# Fitting a minibinder to an HxlR-type helix-turn-helix protein

A proline, the second of an adjacent pair, marks a loop in the binding site of a bacterial HTH hxlR-type domain-containing protein. Around it this target presents valines, an isoleucine, tyrosines and many basic side chains.

Target sequence: MTKKRQAQYSCAMEASISVIGGKWKLPILVRLATGPKRYGELHRSVVGITEKMLTQQLRELEEDQIIQRKIYPVVPPKVEYSFTETGEKLTEVFKALELWGNEIFKPVEA

Starting binder, 83 residues: PEDQTKSFNAEEIDDLFDDFMDALDVTNDDNEEEIEASDEALLSEEFMESLRAIANHPNASPRIKRLAAVLERRHARALRRQQ

The binder meets the site mainly through its second helix and the following loop. Each variant is made from the working design, the best so far, and compared with it. All structures and binding effects here are computed, and confirming them would take experiments.

## The first two helices

Problem: Is the predicted effect of Leu16→Tyr/Asp25→Gln on affinity positive, negative or null?

Solution: Negative. Binder Leu16, in helix 2, rests on target Pro76, while Asp25, in the following loop, forms a salt bridge with target Arg69. The variant cannot be placed reliably, so added bulk, lost charge or both could be responsible.

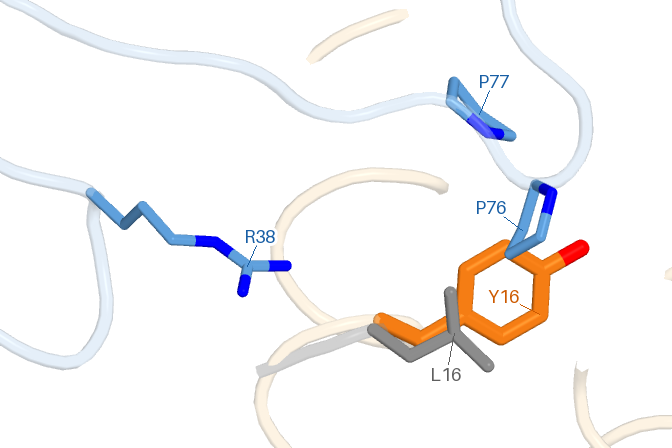
Leu16→Tyr, with the old side chain gray, the new one orange, and target Arg38, Pro76 and Pro77 blue. Each close-up shows one of several predicted models, with close polar atoms joined by dashes; the text follows the consensus of the predictions, so the two can differ.

Problem: Can the Gln4→Trp variant out-bind the working design?

Solution: No, it is predicted to fall short. Binder Gln4, in helix 1, has no lasting contact with the target, and the variant's placement is uncertain. The contacts do not explain this loss.

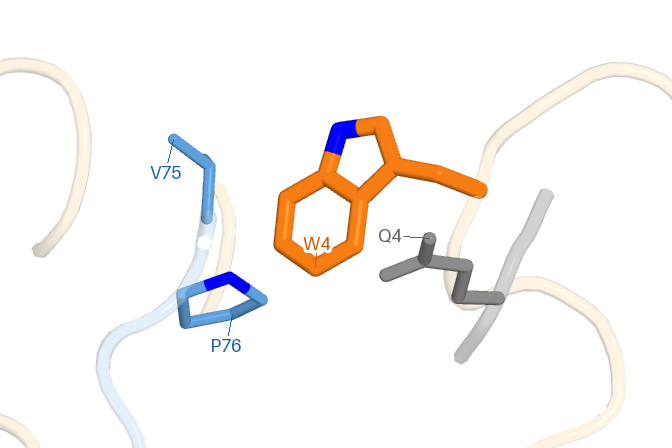
Gln4→Trp with target Val75 and Pro76.

## The acidic face and its loop

Problem: Predict the outcome of Glu11→Asp/Asp15→Thr on complex formation.

Solution: Complex formation is predicted to be disfavoured. Both original helix 2 residues form salt bridges with target Arg44. No dependable arrangement emerges for the variant, but shortening one acid and removing the other plausibly weakens that pairing.

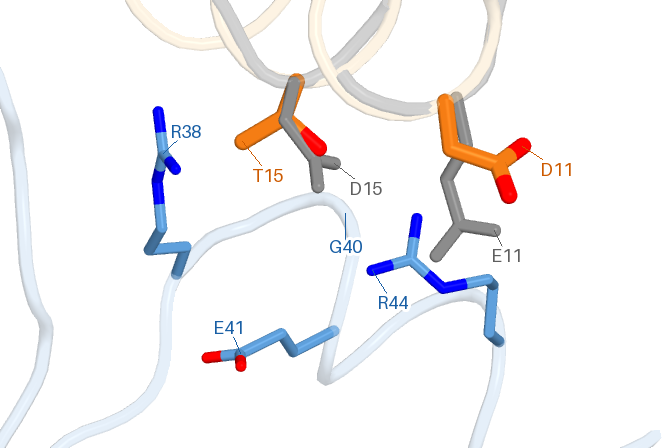
Glu11→Asp/Asp15→Thr laid onto the earlier design's pose, with target Arg38, Gly40, Glu41 and Arg44.

Problem: What consequence does Asp25→Tyr/Thr27→Gln have for binding?

Solution: Predicted binding becomes weaker. In the binder's loop, Asp25 pairs with target Arg69 and Thr27 lies against target Arg59. Both replacements are larger and their contacts uncertain, though tyrosine's lack of charge is a possible cause.

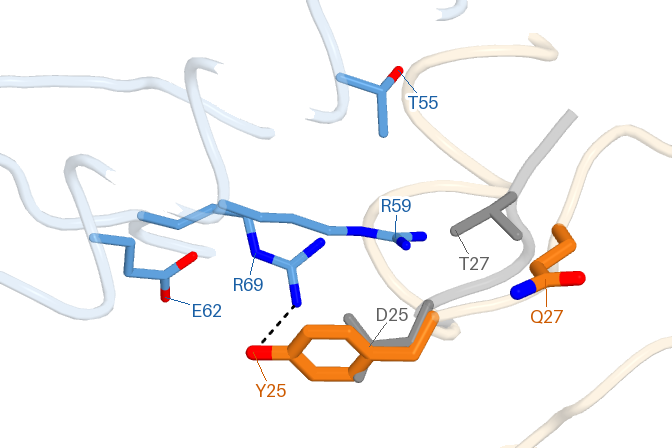
Asp25→Tyr/Thr27→Gln with target Thr55, Arg59, Glu62 and Arg69.

Problem: Does Glu11→Arg/Asp19→Leu improve complementarity at the interface?

Solution: No, modelled binding worsens. Binder Asp19, in helix 2, forms a salt bridge with target Arg38, sits against Lys78 and Val79, and hydrogen-bonds to the Val79 backbone. Leucine cannot make those polar interactions, and arginine at binder position 11 may repel target Arg44. The variant's geometry is unresolved, and neither effect is isolated.

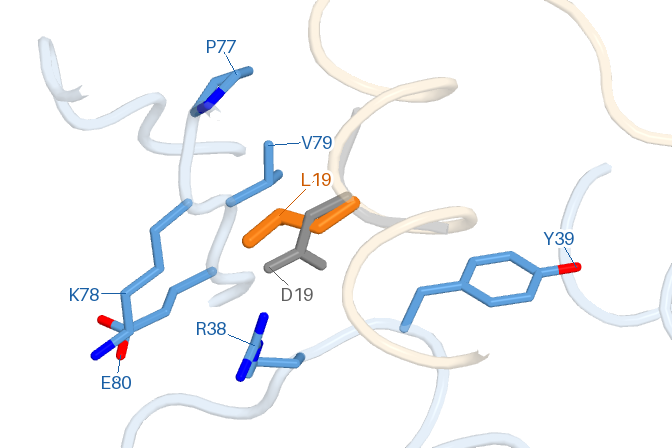
Asp19→Leu laid onto the earlier design's pose, with target residues including Arg38, Lys78 and Val79.

Problem: Is Asp19→Ile/Asp22→Glu neutral as far as binding goes?

Solution: No, it is predicted to be detrimental. Binder Asp22, also in helix 2, engages target Arg69 through a salt bridge and a backbone hydrogen bond, and hydrogen-bonds to target Tyr81 while resting against it. Glutamate keeps the charge but may reach too far. With no trustworthy placement, losing the binder's Asp19 is an equally reasonable explanation.

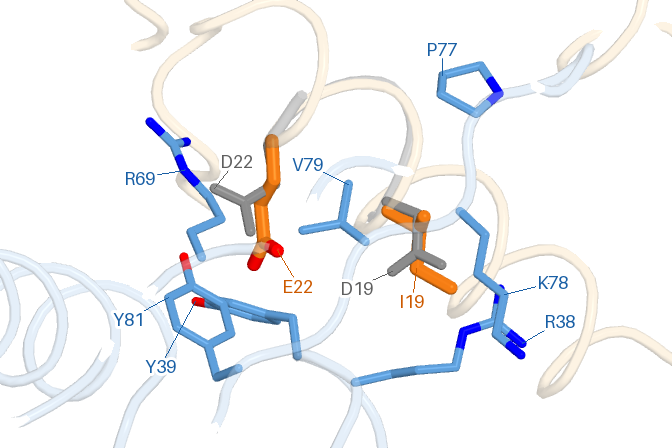
Asp19→Ile/Asp22→Glu laid onto the earlier design's pose, with target residues including Arg38, Arg69, Val79 and Tyr81.

Problem: Is the computed effect of Asp19→Phe on affinity positive, negative or null?

Solution: Negative. The variant settles into no clear position, and an aromatic ring cannot reproduce the polar bonds to target Arg38 and Val79. This lone substitution suggests that losing aspartate also hurts the leucine and isoleucine variants.

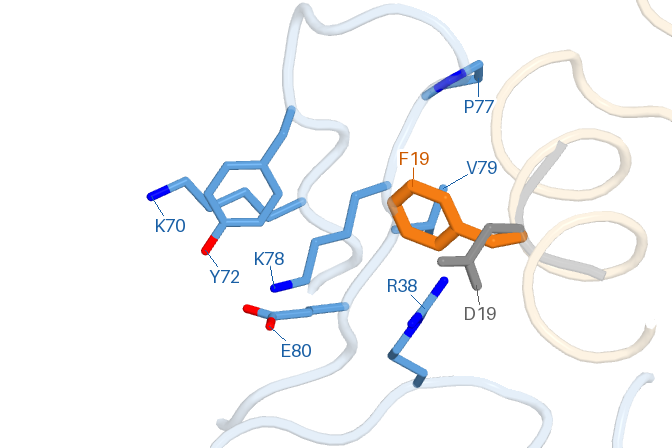
Asp19→Phe laid onto the earlier design's pose, with target residues including Arg38, Lys78 and Val79.

Problem: Can the Asp14→Glu/Asp25→Gly variant out-bind the working design?

Solution: No, it is expected to bind less well. Binder Asp14, in helix 2, has no regular target partner. Glycine at position 25 removes the acid facing target Arg69 and may loosen the loop, although the new arrangement is uncertain.

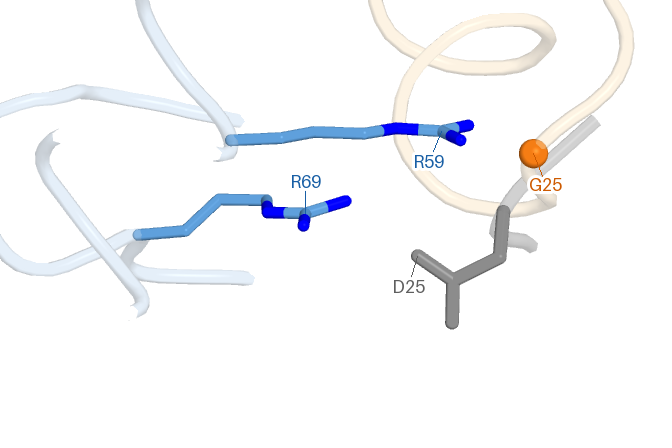
Asp25→Gly with target Arg59 and Arg69.

Problem: Predict how Asp25→Ala affects complex formation.

Solution: The complex is predicted to be less favoured. Alanine cannot form the salt bridge to target Arg69, and the variant has no reliable placement. Glutamine, tyrosine, glycine and alanine differ widely in size, so their shared lack of charge probably matters here. The starting binder remains the working design.

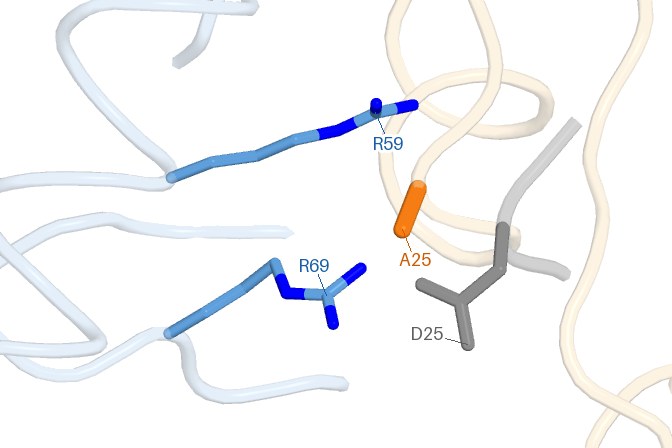
Asp25→Ala with target Arg59 and Arg69.

## Around the proline pair

Problem: What consequence does Phe20→Leu have for binding?

Solution: Predicted binding becomes much stronger. At this helix 2 position, phenylalanine and leucine both lie against target Pro77, so the contacts alone do not explain the gain. The smaller, branched side chain may let the helix seat more comfortably. This variant becomes the working design.

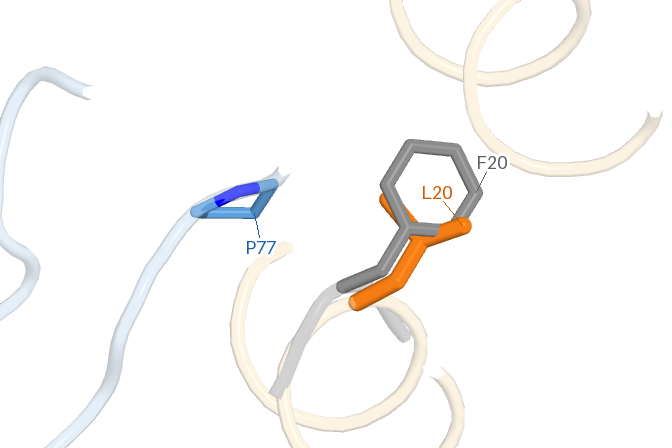
Phe20→Leu with target Pro77.

Problem: Does Glu2→Phe/Asp29→Leu improve complementarity with the target?

Solution: Yes, modelled binding improves. Glu2, near the binder's amino terminus, has no consistent partner, whereas Phe2 lies on target Val75 and Pro76. In the loop after helix 2, Asp29 gives up a salt bridge with target Lys52, and Leu29 only grazes target Glu51. That glutamate also loses a salt bridge with binder Arg63 and an unfavourable approach by binder Asp18. The new nonpolar contact may outweigh the losses, but the substitutions are not tested separately. Both are carried forward.

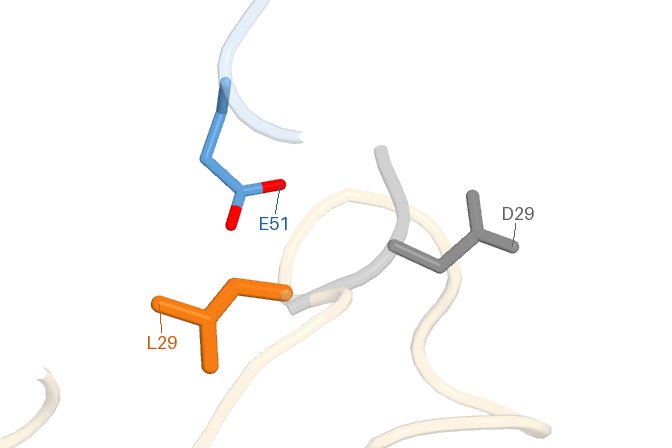
Asp29→Leu with target Glu51, the old binder laid onto the new pose.

Problem: Is Leu16→Ala a neutral change for binding?

Solution: Yes, it is predicted to be roughly neutral. Leucine sits against target Pro76, while alanine only brushes that residue and target Arg38. Binder Thr5 and Ser50 now meet the proline, and binder Asp22 meets target Tyr39, which may compensate. The working design keeps Leu16.

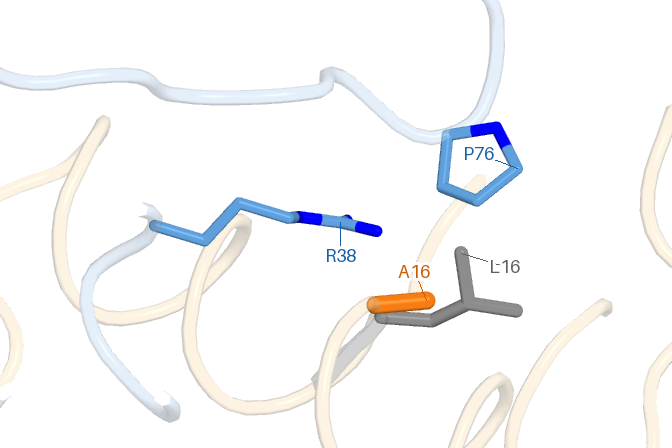
Leu16→Ala with target Arg38 and Pro76.

Problem: Is the expected effect of Ala23→Arg on affinity positive, negative or null?

Solution: Strongly negative. Binder Ala23, in helix 2, nestles against target Ile71 and Pro77, whereas arginine merely skims Arg69 and Pro77. Binder Asp19, Leu20 and Asp25 lose their respective contacts with target Lys78, Pro77 and Arg69, although binder Thr5, Asp22 and Ser50 gain others. A long, positive side chain probably fits poorly in this tight spot near a target arginine. Ala23 stays.

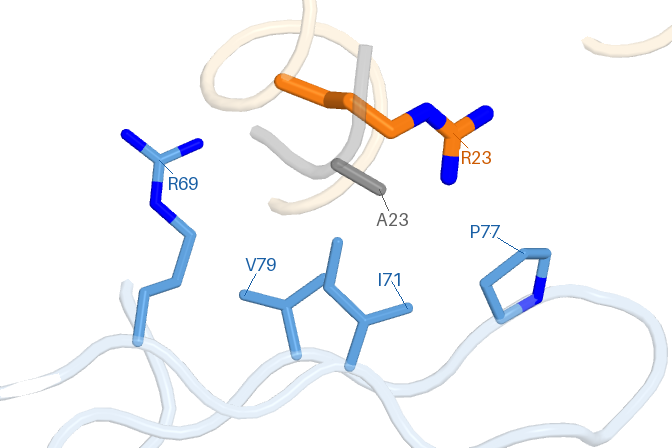
Ala23→Arg with target Arg69, Ile71, Pro77 and Val79.

Problem: Can the Thr5→Leu/Leu16→Ala variant out-bind the working design?

Solution: Yes, it is predicted to. Binder Thr5, in helix 1, makes no stable contact, but Leu5 reaches target Pro76, which position 16 leaves for a faint touch on target Arg38. Binder Gln4 gains a hydrogen bond to the target's Val75 backbone, while binder Thr27 parts from target Thr55. Since Leu16→Ala alone is about neutral, the nonpolar Leu5 likely supplies the gain, perhaps using room that alanine frees. Both are carried forward.

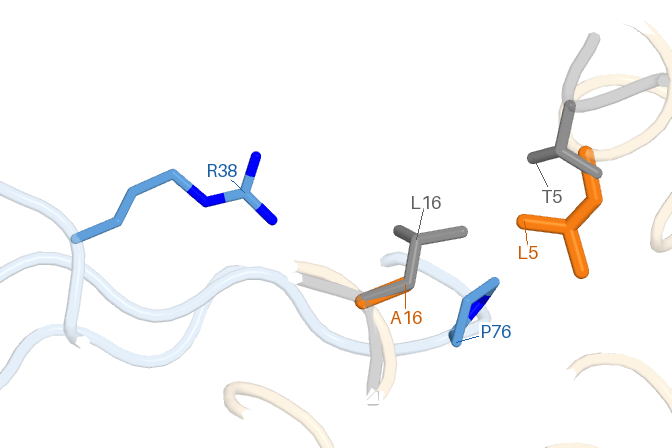
Thr5→Leu/Leu16→Ala with target Arg38 and Pro76.

## The salt bridges and the amino terminus

Problem: Predict the outcome of Asp19→Asn/Asp25→Lys on complex formation.

Solution: Complex formation is predicted to be strongly disfavoured. Asparagine resembles binder Asp19 in shape but lacks the charge to pair with target Arg38. Binder Asp25 now bridges target Arg59 and Arg69, where lysine would probably be repelled. The variant cannot be positioned with confidence, and either substitution could contribute.

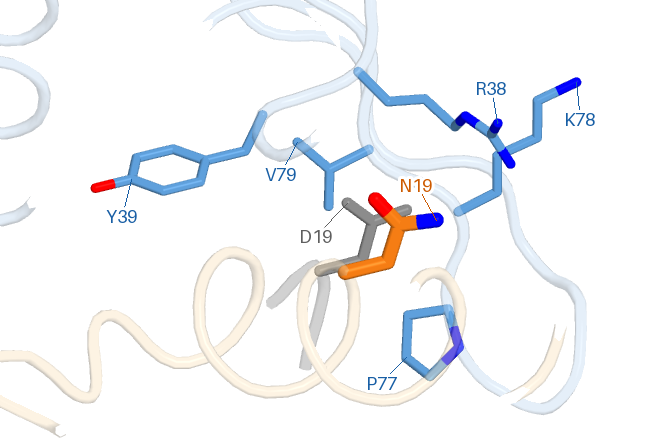
Asp19→Asn with target Arg38, Tyr39, Pro77, Lys78 and Val79.

Problem: What consequence does Phe2→Met/Glu11→Tyr have for binding?

Solution: Computed binding becomes weaker. Neither new side chain stays in touch with the target, so the ring's contact with target Val75 and Pro76 and the glutamate's salt bridge with target Arg44 disappear. Binder Gln4 also loses its hydrogen bond. Any of these losses may matter, and the working design is unchanged.

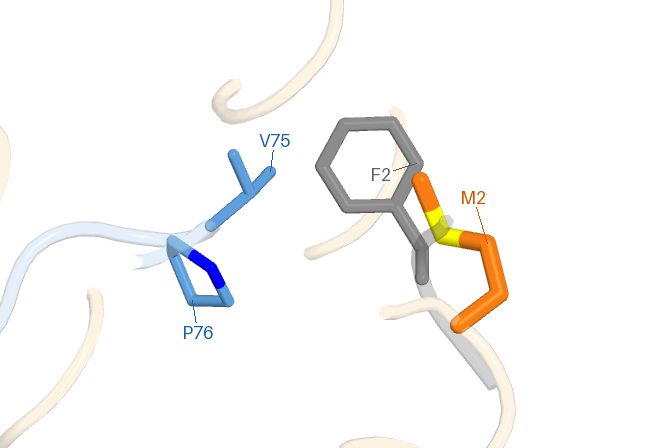
Phe2→Met with target Val75 and Pro76.

## The whole interface

The best design carries Glu2→Phe/Thr5→Leu/Leu16→Ala/Phe20→Leu/Asp29→Leu. Its interface is modelled with confidence, and it is predicted to bind far better than the starting binder.

Final sequence: PFDQLKSFNAEEIDDAFDDLMDALDVTNLDNEEEIEASDEALLSEEFMESLRAIANHPNASPRIKRLAAVLERRHARALRRQQ

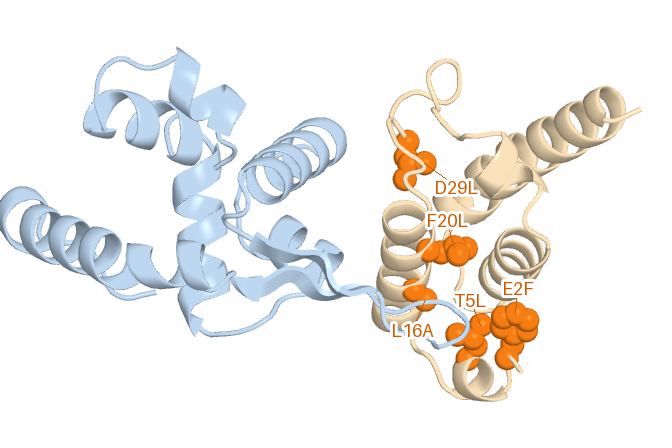
The final complex, with the target pale blue, the binder pale orange and side chains that differ from the start as orange spheres.

The predictions favour an acidic binder face that matches the target's arginines: Glu11 and Asp15 for target Arg44, Asp19 for target Arg38, and Asp22 and Asp25 for target Arg59 and Arg69. The evidence is clearest for Asp19 and Asp25, each replaced on its own.

Around the target's prolines, they favour nonpolar side chains of suitable size. Binder Leu20 and the small Ala23 meet target Pro77, while binder Phe2 and Leu5 cover target Pro76, and position 16 tolerates alanine.

They argue against removing or reversing the charges that face the arginines, and against tryptophan at binder position 4, phenylalanine at 20 and arginine at 23.